# Changing a nanobody against a DUF4327 family protein

The target is a DUF4327 family protein from an unclassified Acaryochloris.

Target sequence: MPQSVLHPMGKLQRQVQSLVNSHKLKPTDSLWKVGLLFPDRWSYWKQELLDFEFSMQDPIQSFLDVETWEED

Starting nanobody, numbered sequentially rather than by an antibody scheme: QVQLQESGGGLVQAGGSLRLSCAGSGRTFSNAIVAWFRQAPGKEREFVSSILFSDGLTVYRDSVKGRFTIARDNAANAVYLQMNSLKPEDTAVYYCAADLLDSVGWYWGQGTQVTVSS

Here is the predicted structure of the unmutated complex.
């Protein structure tokens, strides 16, 4: 499998993409809105997103546009 | 920082209703996700319901849909959980939690006991 598919952020990315495709989220929504839909693990995901230098005010599309996940 | 105070818990017969309140102080909920979680003795804490204050969007655990309603009161900086048709399975300590835009984790209240007797 591609490395990005196995990365934890890649897993979140696929889940968020699915919610956008089903119109439960908009690409223009704040990334923070993901926390409403994933409350049980949101503290973990929020910390990971911040560690990858996302802002909670970033549009969801900017997260979805990442093509590969690498730890630098 | 934000401090959360739950209230409204108690003992109720099955089929009855309770209304829980969560008041925030120190910071406004205007940019918060506020959620209710619950934990029964010997069990893991579980999500019940949440609301995004900015637009009022709500999410419910499947087992409480149609019975519980979460609501916000921006002026009071508070969140309410109306619990109807209560079942013994709903017995737990209920916790209010808030995730602020700039926080890393949830801020937690102290919890309020809900006991539903058959």
């Amino acid at each position: 499998m591609p490395q990005s598919v196995l990365h934890p952020m890649g897993k979140l990315q696929r889940q968020v993409q699915s919610l956008v495709n089903s119109h439960k989220l908009k690409p223009t929504d704040s990334l923070w809105k993901v926390g409403l839909l994933f409350p049980d693990r949101w503290s973990y995901w929020k910390q990971e997103l911040l560690d990858f230098e996302f802002s909670m005010q970033d549009p969801i599309q900017s997260f979805l546009d990442v093509e590969t996940w690498e730890e630098d | 920082q934000v401090q959360l105070q739950e209230s409204g818990g108690g003992l109720v017969q099955a089929g009855g209703s309770l209304r829980l309140s969560c008041a925030g102080s120190g910071r406004t909920f205007s940019n918060a996700i506020v959620a209710w979680f619950r934990q029964a003795p010997g069990k893991e804490r579980e999500f019940v319901s949440s609301i995004l204050f900015s637009d009022g969007l709500t999410v419910y655990r499947d087992s409480v849909k149609g019975r519980f309603t979460i609501a916000r009161d921006n002026a009071a900086n508070a969140v309410y959980l109306q619990m109807n048709s209560l079942k013994p399975e709903d017995t737990a300590v209920y916790y209010c939690a808030a995730d602020l835009l700039d926080s890393v984790g949830w801020y937690w209240g102290q919890g309020t006991q809900v006991t539903v007797s058959s």

All structures and binding effects described here are computed, not measured.

## A32F, L52Y and D99W

Problem: The binder's A32 grazes target W32, and its L52 rests against target W32, K33 and L36. In CDR3, D99 hydrogen bonds to target W32 and W42 and forms a salt bridge with K46. What happens when all three binder residues become aromatic?

Solution: Computed binding goes down, so the starting design remains the incumbent, the best so far. The mutant cannot be placed reliably on the target. Crowding is plausible, but the effects of the changes cannot be separated here.

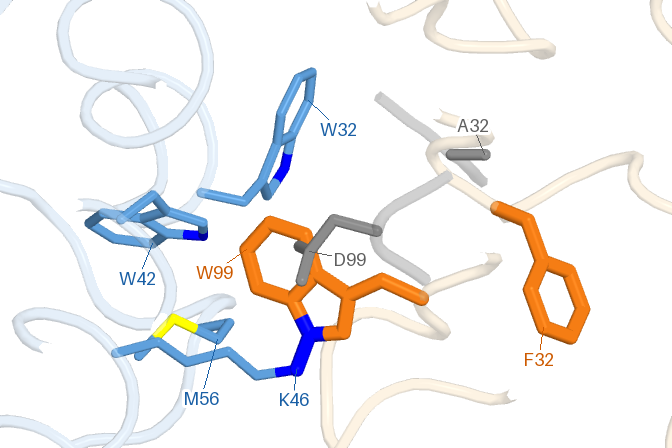
D99W and A32F are shown near target W32, W42, K46 and M56, with old side chains gray, new ones orange and target residues blue. The close-ups each come from a single predicted structure, whose polar contacts are dashed; a bond that most other predictions lack is treated as absent in the text.

## I51L

Problem: I51 in CDR2 only brushes target L36. Does its isomer, leucine, make a difference?

Solution: The predicted effect is neutral, and the incumbent stays. Leucine makes the same marginal contact, so the branching of this side chain probably matters little.

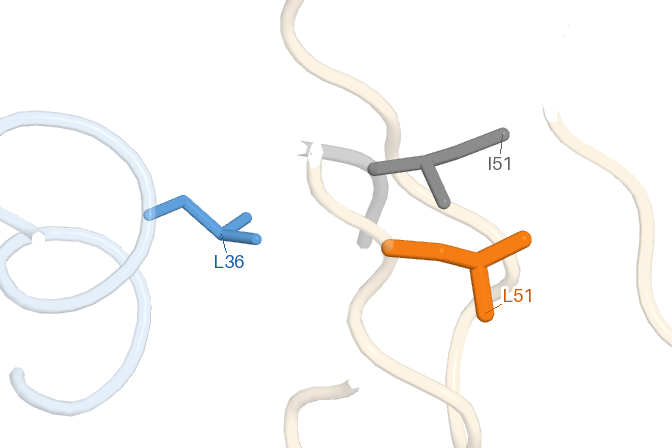
I51L is shown beside target L36.

## N31S

Problem: N31 in CDR1 is just within reach of target W32. What does a shorter polar residue do?

Solution: Computed binding is about the same, and the change is not kept. Serine has no consistent contact with the target, suggesting that asparagine contributes little to begin with.

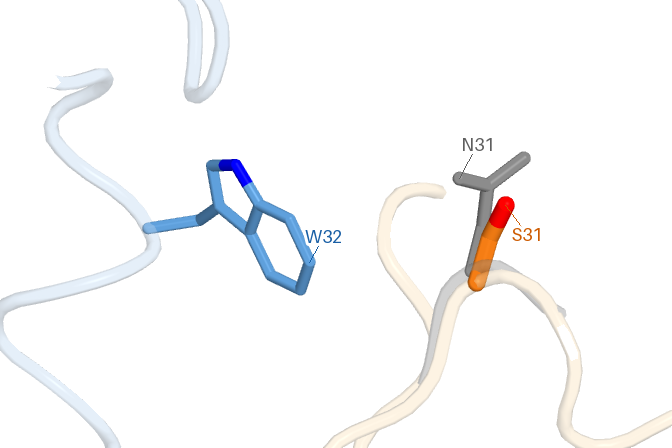
N31S is shown beside target W32.

## D99W

Problem: The binder's D99 links target W32, W42 and K46. How does tryptophan fare there as the only change?

Solution: The calculation disfavors it, and D99 stays. No dependable bound arrangement emerges. Tryptophan lacks the carboxylate that accepts hydrogen bonds from the target's tryptophans and pairs with its lysine, which likely explains the loss.

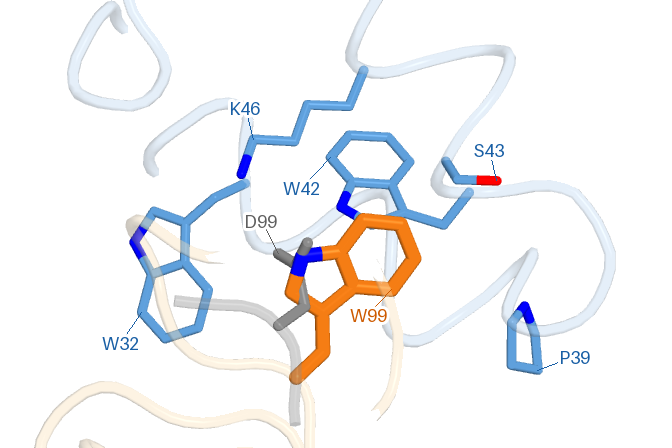
D99W is shown among target W32, P39, W42, S43 and K46.

## N31L, S50N and V104H

Problem: Each of these binder residues makes only glancing contact: N31 with target W32, S50 in CDR2 with target L36, and V104 in CDR3 with target Q47 and L50. What comes of changing them together?

Solution: Computed binding goes up, and this mutant becomes the incumbent. L31 lies against target W32. N50 meets target L36 and hydrogen bonds to its backbone, while H104 hydrogen bonds to target Q47 and leans on Q47 and L50.

These gains apparently outweigh losses elsewhere: the binder's L52 and D55 let go of target K33, and D99 loses its packing with target W42. No single change can take the credit from this comparison.

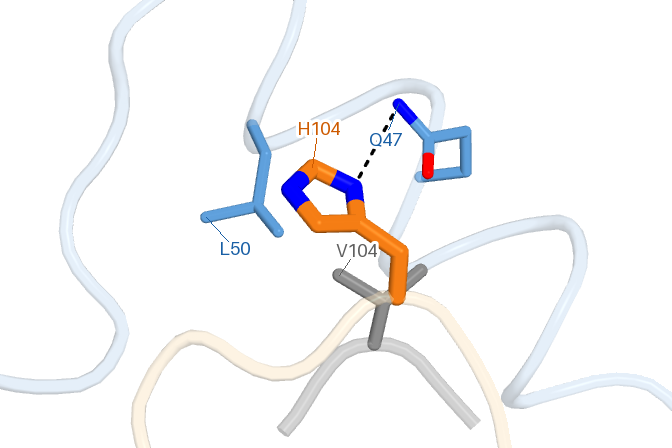
V104H is shown beside target Q47 and L50.

## N50W

Problem: The binder's N50 sits against target L36 and bonds to its backbone. How does a large aromatic ring compare?

Solution: The predicted effect is strongly negative, so N50 is retained. The modelled complex has no trustworthy geometry. Tryptophan is probably too bulky for a spot where a compact amide can reach the backbone.

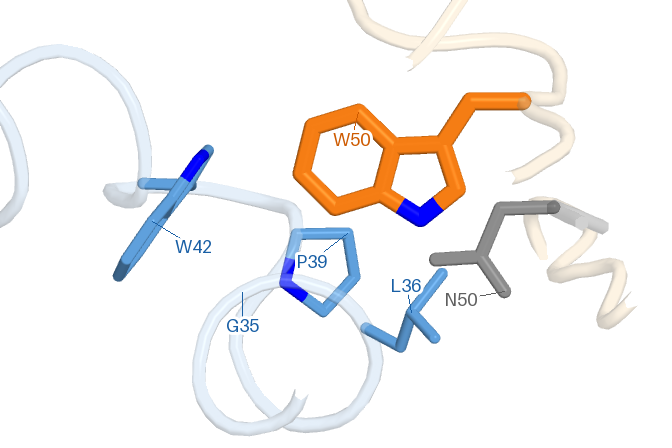
N50W is shown among target G35, L36, P39 and W42.

## L31Y, I33V and H104F

Problem: In CDR1, L31 contacts target W32, and I33 covers target W32, G35 and L36. The binder's H104 bonds to target Q47 and touches L50. What follows from aromatic replacements at 31 and 104 and a shorter side chain at 33?

Solution: Computed binding falls sharply, and the incumbent stands. The mutant's placement is uncertain. Trimming I33 could loosen the hydrophobic fit, or either new ring could clash, but the cause is unresolved.

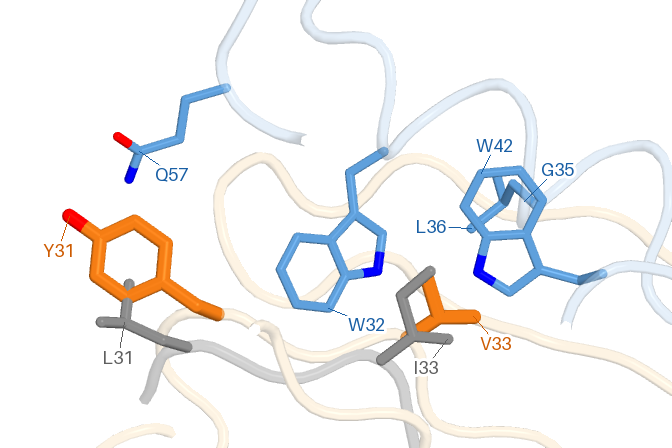
I33V and L31Y are shown near target W32, G35, L36, W42 and Q57.

## L57E

Problem: L57 in CDR2 lies along target K33 and L36. What happens when it becomes acidic?

Solution: The change is favored by the calculation and joins the incumbent. Glutamate keeps that packing and adds a salt bridge to target K33. The binder's D55 also regains its bridge to K33, and D99 settles against target W42 again, though L101 loses target Q57 and H104 loses target L50. Glutamate likely suits this spot because its carbon stem can pack while its tip complements the lysine's charge.

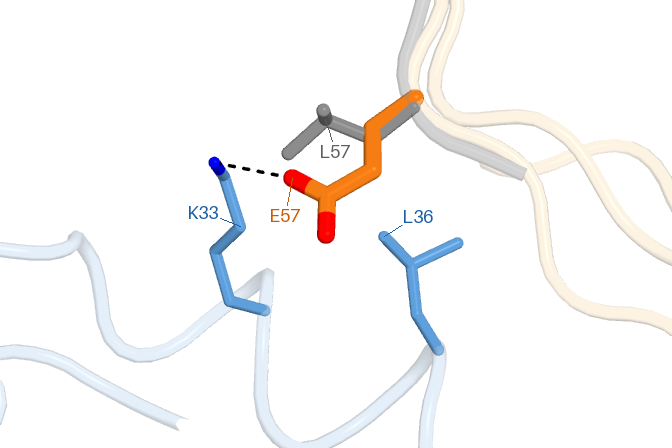
L57E is shown beside target K33 and L36.

## G105K

Problem: G105 in CDR3 skims target S43. What does adding a long, positive side chain do?

Solution: It is expected to hurt, and glycine stays. Lysine finds no steady partner. The binder's L101 and H104 recover their contacts with target Q57 and L50, but D99 loses its packing with target W42. The loop may need glycine's flexibility, or may tolerate positive charge poorly near target K46.

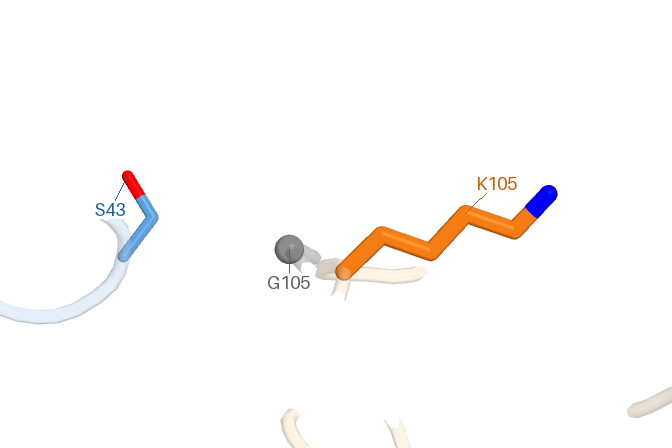
G105K is shown beside target S43.

## D99Y

Problem: The incumbent's D99 hydrogen bonds to target W32 and W42 and pairs with K46. Can tyrosine, with its hydroxyl group, fill that role?

Solution: Computed binding drops steeply, leaving the incumbent in place. No convincing complex is predicted. As with tryptophan, the likely trouble is a bulky neutral ring replacing a small charged group.

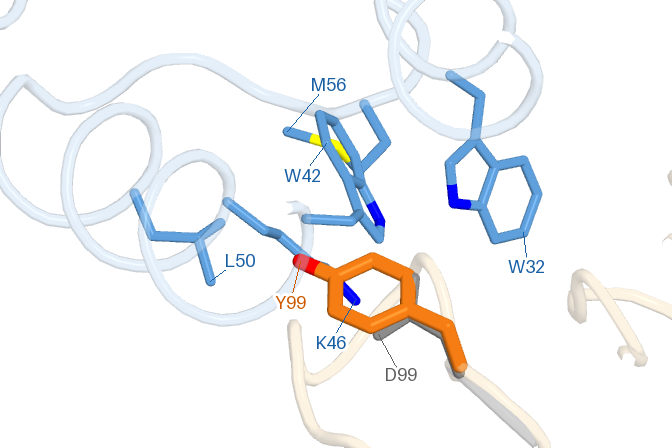
D99Y is laid onto the earlier design's pose, near target W32, W42, K46, L50 and M56.

## W106H

Problem: W106 in CDR3 rests against target W42. How does a smaller, more polar ring behave?

Solution: The calculation strongly disfavors it, so W106 remains. Histidine contacts target S43 instead of W42. Despite some new packing elsewhere, the binder loses L31's contact and D99's hydrogen bond with target W32, along with L101's backbone bond to target K46. The broad tryptophan ring probably both covers the target and steadies the loop.

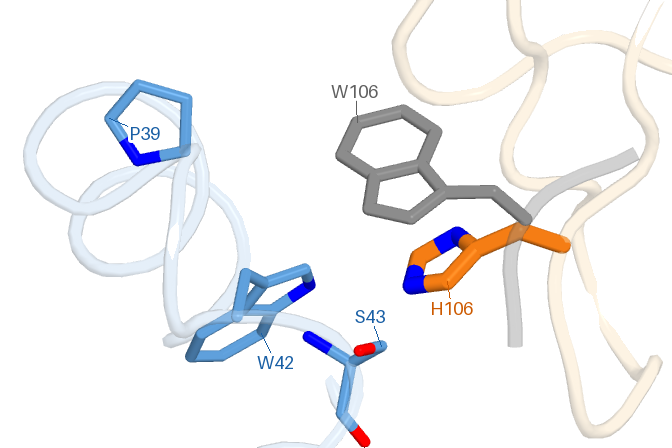
W106H is shown near target P39, W42 and S43.

## N50S

Problem: The binder's N50, which bonds to the backbone of target L36, arrived with other changes. What if it alone returns to serine?

Solution: The predicted effect is negative, and N50 is kept. Serine hardly reaches target L36 and the hydrogen bond disappears, although L101 and W106 gain contacts with target Q57 and P39, respectively. This suggests that asparagine's extra reach is useful in its own right.

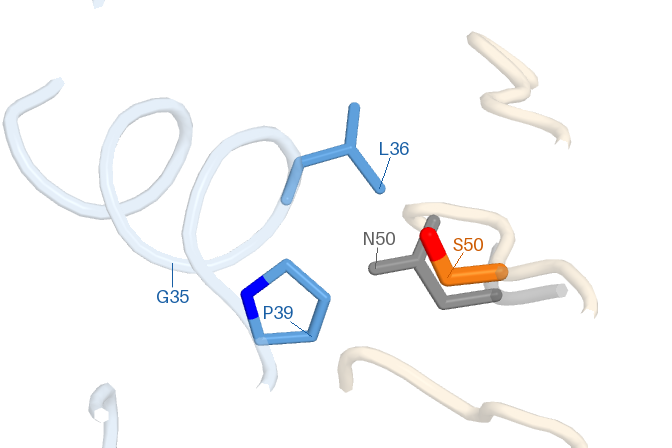
N50S is shown near target G35, L36 and P39.

## S103D

Problem: S103 in CDR3 lightly touches target K46 and L50. What does another acid near that lysine do?

Solution: Computed binding goes down, and serine stays. D103 lies against target L50, while it is the binder's D102 that forms a salt bridge with K46. Backbone bonds to that lysine shift, H104 loses its bond to target Q47, and framework F37 leaves target P39. The rearrangement seems to cost more than the new bridge provides.

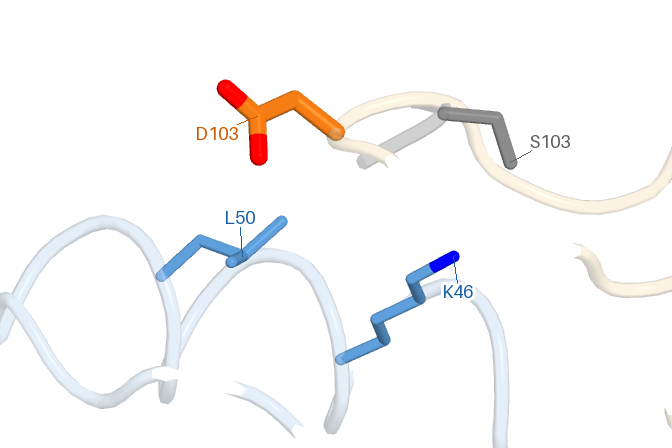
S103D is shown beside target K46 and L50.

## H104L

Problem: The binder's H104 hydrogen bonds to target Q47. Does a nonpolar side chain alter the picture?

Solution: Computed binding holds roughly level, and the incumbent keeps H104. Leucine only grazes target Q47 and L50, and the binder's F37 loses target P39. The histidine's hydrogen bond therefore looks dispensable.

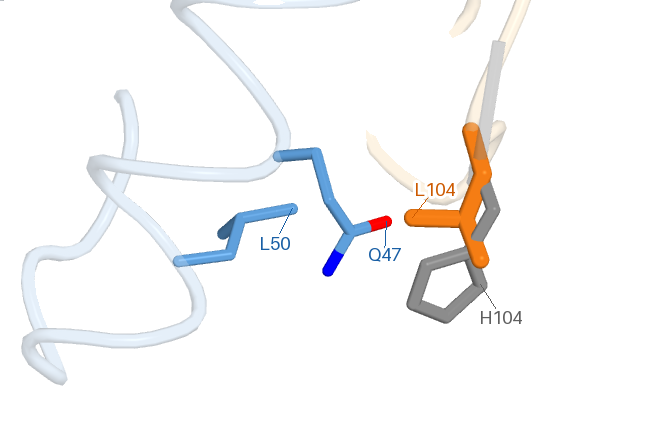
H104L is shown beside target Q47 and L50.

## L100Q

Problem: L100 in CDR3 meets target K46 through a backbone hydrogen bond. Does making its side chain polar matter?

Solution: The predicted effect is positive, giving a new incumbent. The backbone bond persists. The binder's A32 and D99 now nestle against target W32, and L101 reaches target Q57. Meanwhile, L31's contact and D99's hydrogen bond with W32 vanish, as does L101's backbone bond to K46. Glutamine adds no contact of its own, so the benefit may come indirectly from how the loops sit.

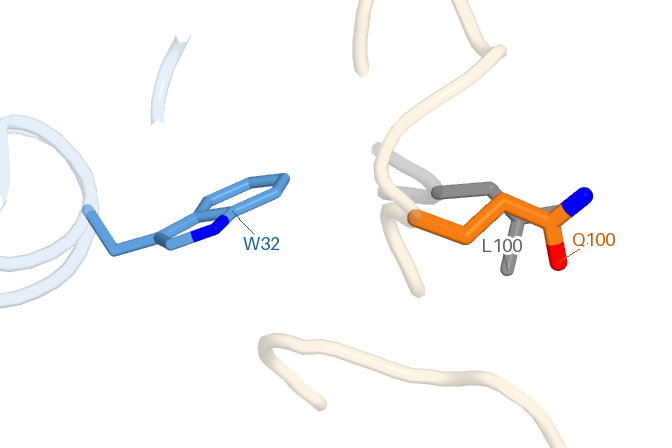
L100Q is shown with target W32.

## Q100R

Problem: The binder's Q100 makes that same backbone bond to target K46. What about arginine, which is longer and charged?

Solution: Arginine is expected to hurt, so Q100 stays. The backbone bond survives and L101 gains target M56, but A32 and D99 lose their packing with target W32, and F37 parts from target P39. Arginine's size, or its charge near K46, may unsettle the loop.

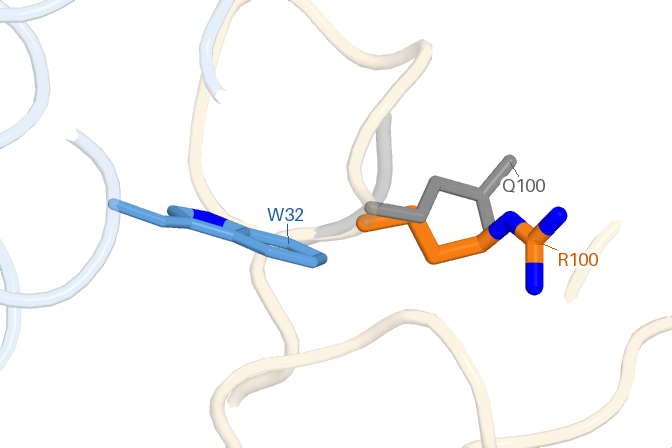
Q100R is shown with target W32.

## N50Y, E57L and D99S

Problem: On the binder, N50 bonds to the backbone of target L36, E57 pairs with target K33, and D99 engages target W32, W42 and K46. What happens when all three are replaced?

Solution: Computed binding goes far down, and none of the changes is kept. The mutant has no reliable bound position. Losing both acids while adding bulk at 50 is a plausible cause, though each change's share is unknown.

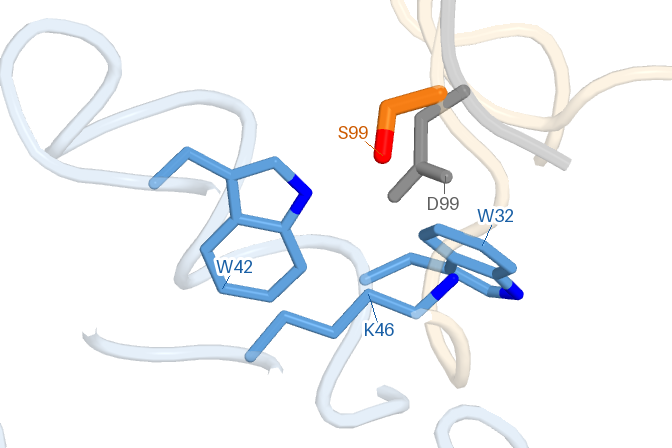
D99S is laid onto the earlier design's pose, near target W32, W42 and K46.

## What this target wants from a binder

The best design carries N31L, S50N, L57E, L100Q and V104H. Its computed binding is far better than that of the starting nanobody, and its interface is predicted with confidence.

Final sequence: QVQLQESGGGLVQAGGSLRLSCAGSGRTFSLAIVAWFRQAPGKEREFVSNILFSDGETVYRDSVKGRFTIARDNAANAVYLQMNSLKPEDTAVYYCAADQLDSHGWYWGQGTQVTVSS

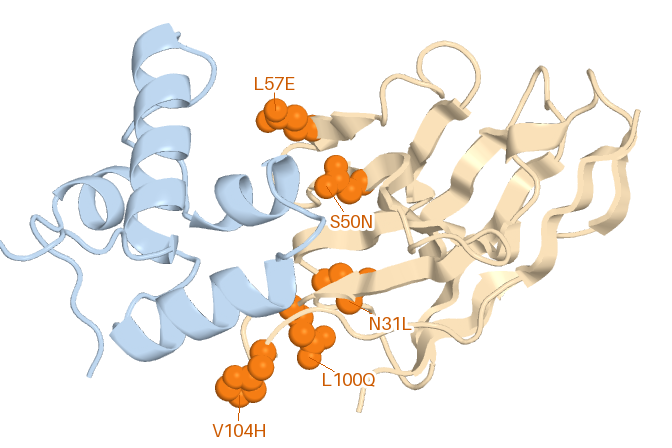
The final complex is shown with the target pale blue, the binder pale orange and side chains that differ from the start as orange spheres.

The predictions favor well-placed acids facing the target's lysines: the binder's D55 and E57 at target K33, and D99 at target K46, where it also hydrogen bonds to W42. They favor asparagine at binder position 50 to reach the backbone of target L36, and tryptophan at 106 against target P39 and W42. At 100, glutamine is preferred to leucine or arginine, probably for indirect reasons.

Hydrophobic contacts complete the modelled interface, with the binder's I33, L52, V59 and L101 around target W32 and L36, and framework F37 and F47 on target P39, although none is changed on its own. Binder positions 31, 51 and 104 tolerate the single changes tried.

The predictions argue against large rings at 50 or 99, serine at 50, histidine at 106, basic residues at 100 or 105, and aspartate at 103.